A nanobody against a flavodoxin family protein

An arginine, one of a pair set two positions apart on a strand, was the most distinctive residue of the site studied on this flavodoxin family protein from Pseudomonadota. The strand continued into leucines and a proline, and beside it ran a helix bearing glutamate, histidine and alanines. All structures and binding outcomes described here were computed, and none was measured.

Target sequence: MANPLHPGPTKTLLIVYHSMTGGTRQMAEAAAHGAAAEPAIRVRLLPAPAAQATDLLDADGYLFGTPENLAAMAGLMKDFFDRTYYPALDQINGRPYATLICAGSDGHNAARQVERIATGWRLKAVADPLIVCTHAQTLETILAPKVIGKD

Starting nanobody sequence: EVQLVESGGGLVQAGDSLRLSCTASGRDSSFLAMAWFRQAPGKEREFVSVIGRLNGRTDYADSVRGRFSISADSAKNTVYLQMNSLKPEDTAVYYCAVSWDWYPLGLTKPSEYDHWGQGTQVTVSS

Numbering is sequential along each chain and follows no antibody scheme. In the starting model, the nanobody's CDR3 paired its backbone with target Val43 and Leu45 and met the arginines, Arg42 and Arg44, while CDR1 and CDR2 reached the helix. Each trial applied swaps to the best design so far, called the parent.

Trial 1 combined L54S+W100L. Binder Leu54, in CDR2, had rested on target Glu29 and His33. Trp100, in CDR3, had hydrogen bonded to the backbone of target Leu45 and covered Leu45, Leu46, Pro47 and Ala50. The variant was predicted to bind worse and could not be placed reliably, leaving its contacts unknown. Both swaps removed nonpolar surface, a plausible cost.

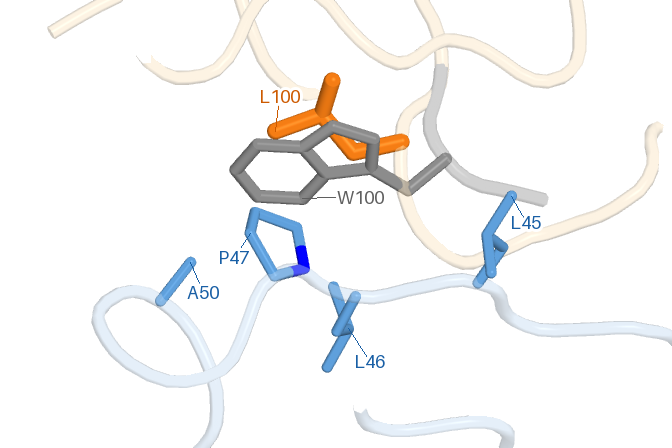
W100L laid onto the parent's pose near target Leu45, Leu46, Pro47 and Ala50, with the old side chain gray, the new one orange and target residues blue. These views use one predicted model apiece and draw its polar contacts as dashes; the text goes by what most predictions agree on, which may be fewer bonds.

In trial 2, R53F+D101E+P104R, binder Arg53 had formed a salt bridge with target Glu29, Asp101 had paired with Arg42 and Arg44, and Pro104 had touched Pro39. The modelled interface deteriorated, with no dependable pose. Phenylalanine cannot form a salt bridge, and an added arginine might have been repelled by the target's own.

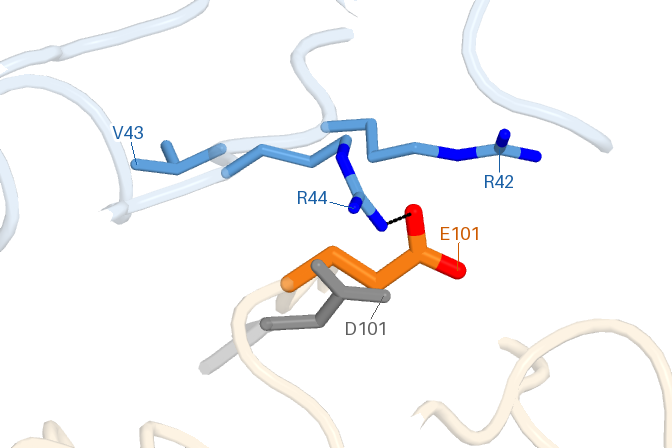
D101E beside target Arg42, Val43 and Arg44.

Trial 3 altered CDR3 through D101P+Y103G+L105F. Besides the Asp101 salt bridges, this involved binder Tyr103, against target Pro9 and Arg42, and Leu105, against His6. The swaps were predicted to destabilize the complex, and the pose was uncertain. Proline and glycine on either side of binder Trp102 may have disturbed its backbone pairing with target Val43.

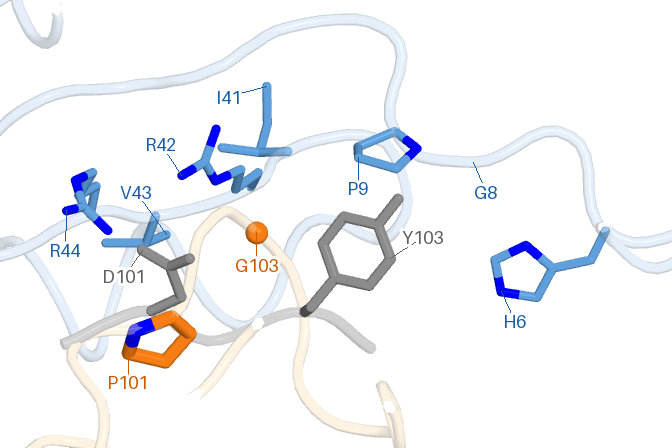
D101P and Y103G laid onto the parent's pose near target Pro9, Arg42, Val43 and Arg44.

Trial 4, D28E+Y103G+P104T, changed Asp28 in CDR1, which had leaned on target Pro47, along with the CDR3 residues touching Pro9, Arg42 and Pro39. Predicted binding worsened, and no trustworthy pose emerged. Gaining glycine while losing proline could have made CDR3 too flexible.

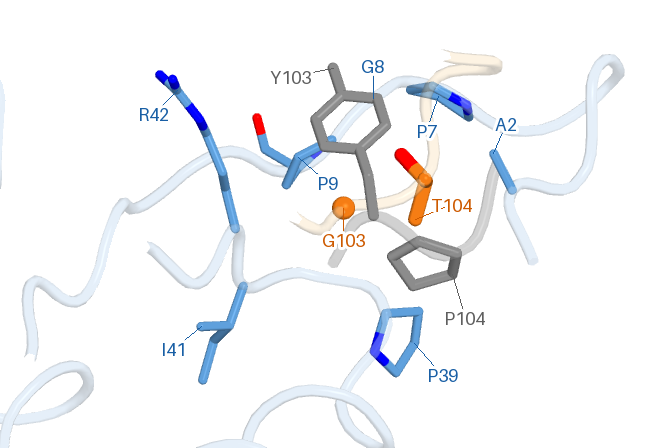
P104T and Y103G near target Pro9, Pro39 and Arg42.

Trial 5 tested D28E+S30D+L105P. Binder Ser30 had touched target Arg25 and hydrogen bonded to Glu29, while Asp28 and Leu105 had met Pro47 and His6. The modelled interface deteriorated and its geometry was left in doubt. An aspartate so near target Glu29 may have been repelled.

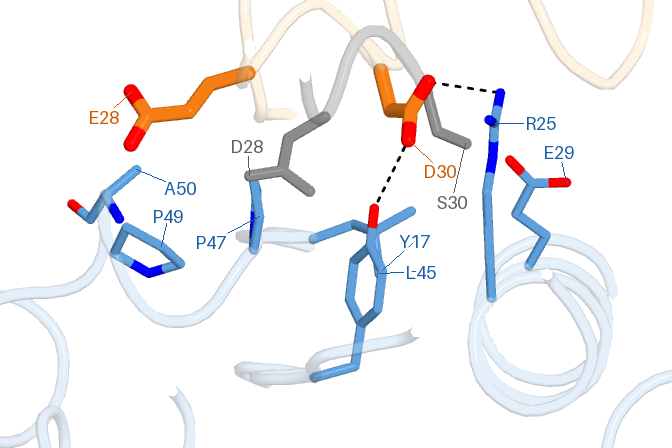
S30D and D28E near target Arg25, Glu29 and Pro47.

Trial 6 paired D28E+L32A, both in CDR1, where Asp28 had touched target Pro47 and Leu32 had sat on Val43 and Leu45. This variant was predicted to bind worse, again without a reliable placement. Alanine was probably too short to cover that nonpolar patch, although D28E was never tested alone.

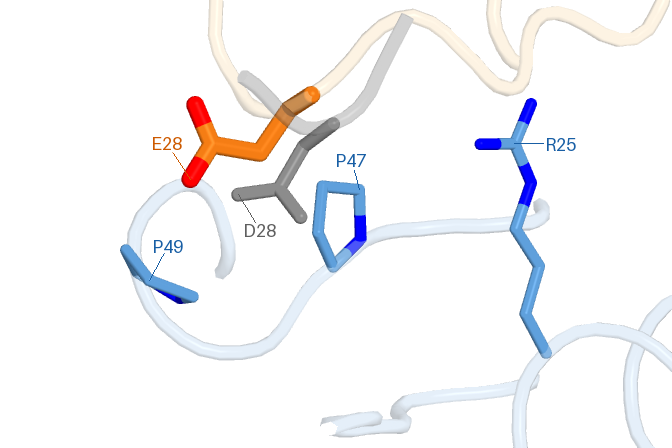
D28E near target Arg25, Pro47 and Pro49.

Trial 7 made L32Y+D101S+Y103F, replacing the binder's contacts with target Val43 and Leu45, with the arginine pair, and with Pro9 and Arg42, respectively. The combination was predicted to destabilize the complex and gave no credible pose. Tyrosine may have been too bulky for the space that Leu32 filled.

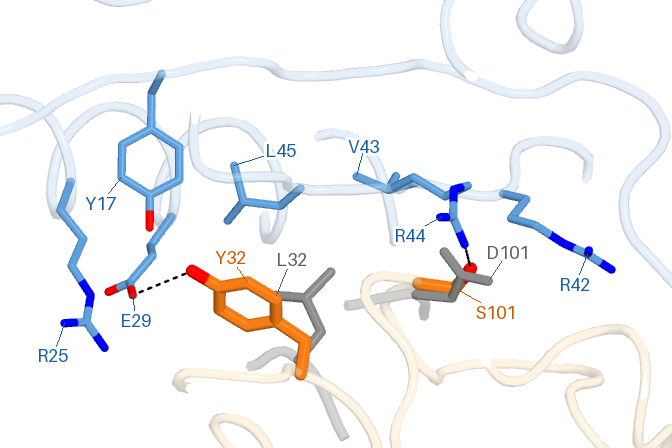
L32Y and D101S near target Arg42, Val43, Arg44 and Leu45.

In trial 8, L32I+Y103R, the old residues had again touched target Val43 and Leu45, and Pro9 and Arg42. The modelled interface deteriorated, and the binder's position was unresolved. Isoleucine branches closer to the backbone than leucine and may have fitted poorly, while arginine would have brought like charge toward target Arg42.

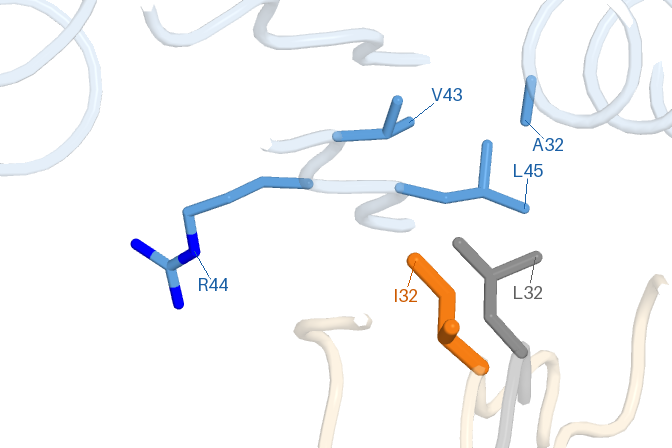
L32I near target Ala32, Val43, Arg44 and Leu45.

Trial 9 introduced D28Y+W100Y+D114E. Binder Asp28 and Trp100 had shared target Pro47, Trp100 had also covered Leu45, Leu46 and Ala50, and Asp114 in CDR3 had formed a salt bridge with Arg44. The variant was predicted to bind better and became the parent. Tyr28 reached target Pro49 as well as Pro47, Tyr100 kept the backbone bond to Leu45 while resting on Leu46 and Pro47, and Glu114 retained the salt bridge. Binder Leu105 lost its hold on His6. Aromatic rings stack well against prolines, which may explain the gain, though no swap was isolated.

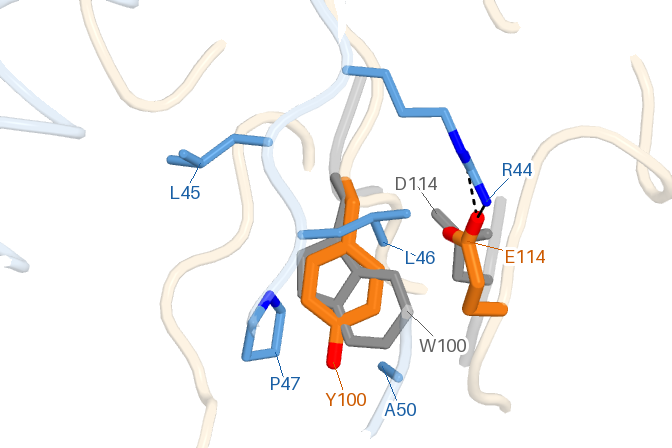
W100Y and D114E beside target Arg44, Leu45, Leu46 and Pro47.

Trial 10, Y28G+Y100R+L105P, replaced the tyrosines lying on target Leu46, Pro47 and Pro49, plus a leucine that only grazed Pro7. Predicted binding was far worse, with no convincing pose. Stripping both rings from this nonpolar patch, and adding positive charge near target Arg44, were likely causes.

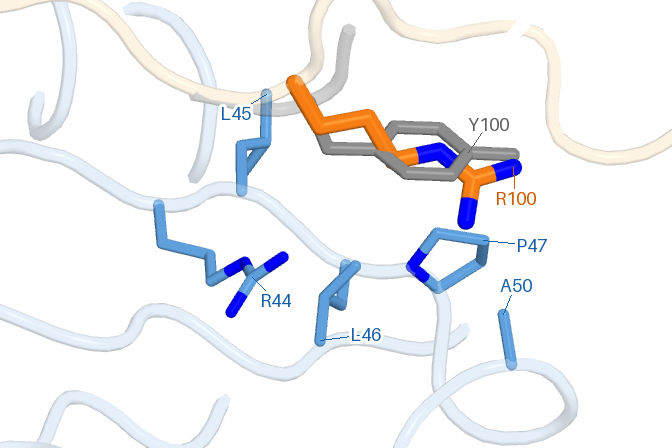
Y100R near target Arg44, Leu45, Leu46 and Pro47.

Trial 11 applied D101S+P104I, where binder Asp101 had been paired with target Arg42 and Arg44 and Pro104 had touched Pro39. The modelled interface improved greatly, and both swaps were carried forward. Ser101 hydrogen bonded to both arginines, and Ile104 kept the Pro39 contact. Elsewhere, binder Glu112 gained a salt bridge with Arg42, and Tyr103 reached Gly8 and the backbone of Pro39. A neutral serine may have freed Arg42 to pair with Glu112. D101S had also been in trial 7, so any benefit evidently depended on the accompanying residues.

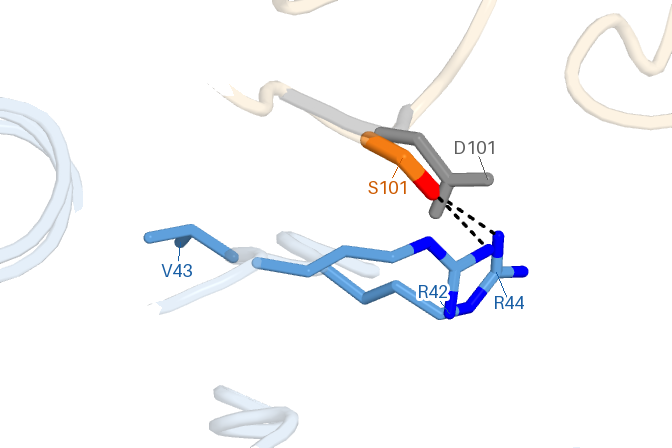
D101S beside target Arg42, Val43 and Arg44.

In trial 12, N55L+L105F, Asn55 of CDR2 and Leu105 of CDR3 had only brushed target His33 and His6, respectively. The swaps were predicted to stabilize the complex and were kept. Leu55 lay across target His33, Ala36 and Ala37, and Phe105 met His6 and Pro39. Binder Leu54 and Trp102 gained hydrogen bonds to the helix, while Ser30 lost one to Arg25 and Ile104 left Pro39. Small alanines leave a shallow nonpolar surface that a leucine can cover, so better burial probably contributed.

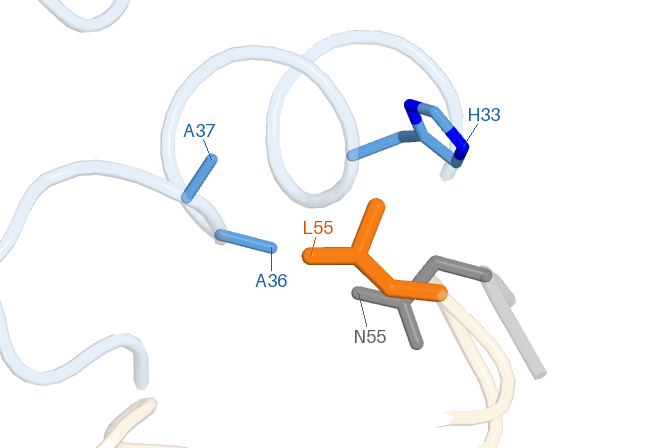
N55L against target His33, Ala36 and Ala37.

Trial 13 combined M34L+Y103S+E114D. Met34 in CDR1 had no lasting target contact, and Glu114 had paired with Arg44. Tyr103 had hydrogen bonded to the backbone of target Gly8 and Pro39 and also touched Pro9, Ile41 and Arg42. The modelled interface was essentially unchanged, so the parent stayed. Ser103 retained only Pro9 and Arg42, Asp114 kept the salt bridge, and Leu34 remained out of contact. Binder Phe105 gained Gly8, while Trp102 lost its hydrogen bond to Ala36. The tyrosine's many contacts were apparently dispensable here.

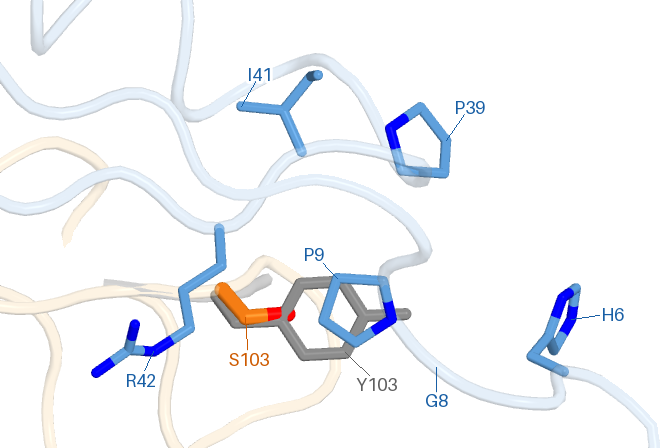
Y103S near target Gly8, Pro9, Pro39, Ile41 and Arg42.

Trial 14 made L55F+Y100D+F105T. Binder Leu55 had covered target His33, Ala36 and Ala37, Tyr100 had engaged Leu45, Leu46 and Pro47, and Phe105 had met His6 and Pro39. The variant was predicted to bind far worse and adopted a different pose. Phe55 moved to target Lys11, Leu13, Ile41, Asp60, Gly61 and Pro96, Thr105 hydrogen bonded to Ala37 and Glu38, and Asp100 made no stable contact. A charged residue on the nonpolar end of the strand may have dislodged the binder.

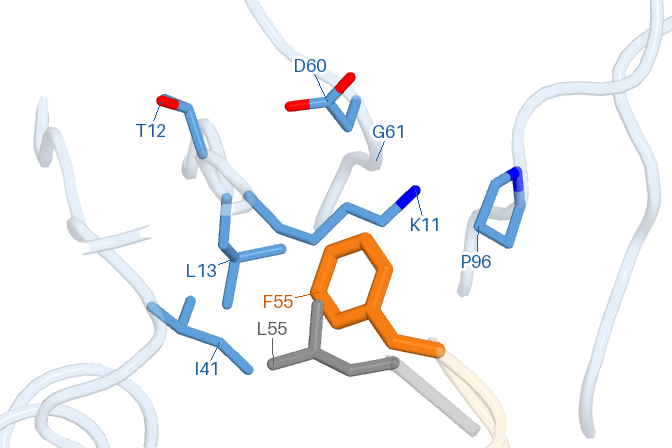
L55F, with the parent laid onto the new pose, near target Lys11, Leu13, Ile41 and Pro96.

Trial 15 tested Y100I+E114D, changing the ring on target Leu46 and Pro47 and the acid paired with Arg44. The modelled interface deteriorated sharply, and no pose could be trusted. Since E114D had been tolerated in trial 13, suspicion fell on Y100I. Nonpolar character alone seemed insufficient at a position where only flat rings had been favored.

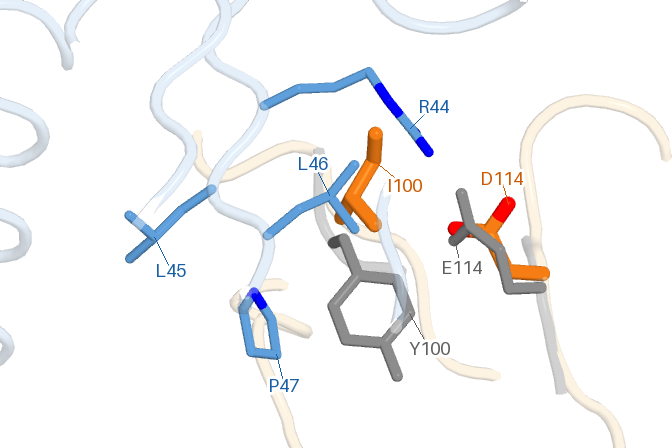
Y100I and E114D laid onto the parent's pose near target Arg44, Leu45, Leu46 and Pro47.

Trial 16 applied Y103S+L107M+E114D. Binder Tyr103 had spanned target Gly8, Pro9, Pro39, Ile41 and Arg42, Glu114 had paired with Arg44, and Leu107 in CDR3 had no persistent target contact. The variant was predicted to bind better and became the parent. Ser103 touched only Arg42, Asp114 held the salt bridge, and Met107 stayed clear of the target. Binder Ser30 regained its hydrogen bond to Arg25, Ser101 settled against Arg44, and Ile104 shifted from Ala37 to Pro39, while Trp102 lost its hydrogen bond to Ala36. This trial differed from trial 13 only at positions 34 and 107, neither touching the target, so direct contacts did not explain the gain.

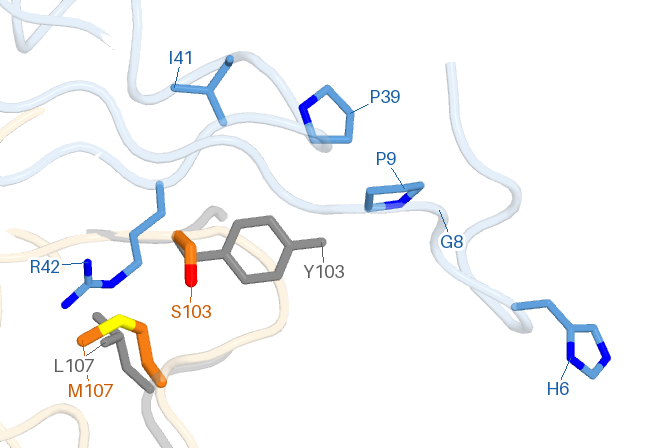
Y103S and L107M, with target His6, Pro9, Pro39 and Arg42 drawn.

That design was the best overall, with a confidently modelled interface, and was predicted to bind far better than the start. It carried D28Y+N55L+W100Y+D101S+Y103S+P104I+L105F+L107M, with position 114 back at aspartate.

Final nanobody sequence: EVQLVESGGGLVQAGDSLRLSCTASGRYSSFLAMAWFRQAPGKEREFVSVIGRLLGRTDYADSVRGRFSISADSAKNTVYLQMNSLKPEDTAVYYCAVSYSWSIFGMTKPSEYDHWGQGTQVTVSS

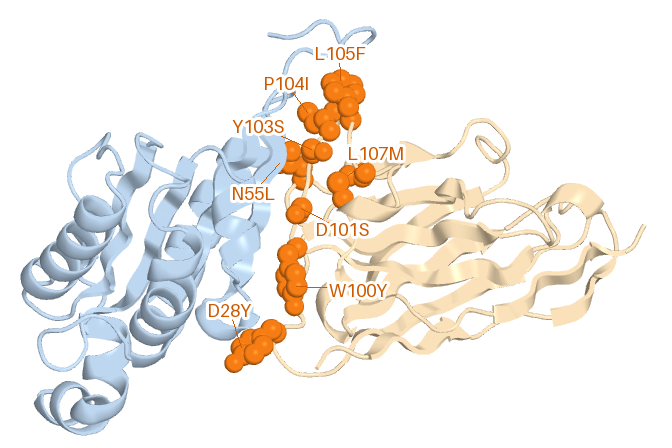
The whole final complex, with the target pale blue, the binder pale orange and side chains that differ from the start as orange spheres.

The predictions favored a binder whose CDR3 backbone paired with the target strand, through position 100 at Leu45 and Trp102 at Val43. Aromatic rings at binder positions 28 and 100 suited the patch from target Leu46 to Ala50, and Leu32 suited Val43 and Leu45. Target Arg42 and Arg44 were best met by a small hydrogen-bonding residue at 101, with Glu112 and either acid at 114 supplying the charge. Along the helix, the favored arrangement placed binder Ser30 at Arg25, Arg53 at Glu29, and Leu54 and Leu55 over His33 and the nearby alanines. Ile104 covered target Pro39, and serine sufficed at 103.

The predictions disfavored nonaromatic residues at binder position 100, every tested replacement of Leu32, glycine or proline introduced into CDR3, and like charges placed near target Glu29 or the arginine pair. Because every trial combined swaps, these preferences remain inferences, best supported at positions 100 and 32.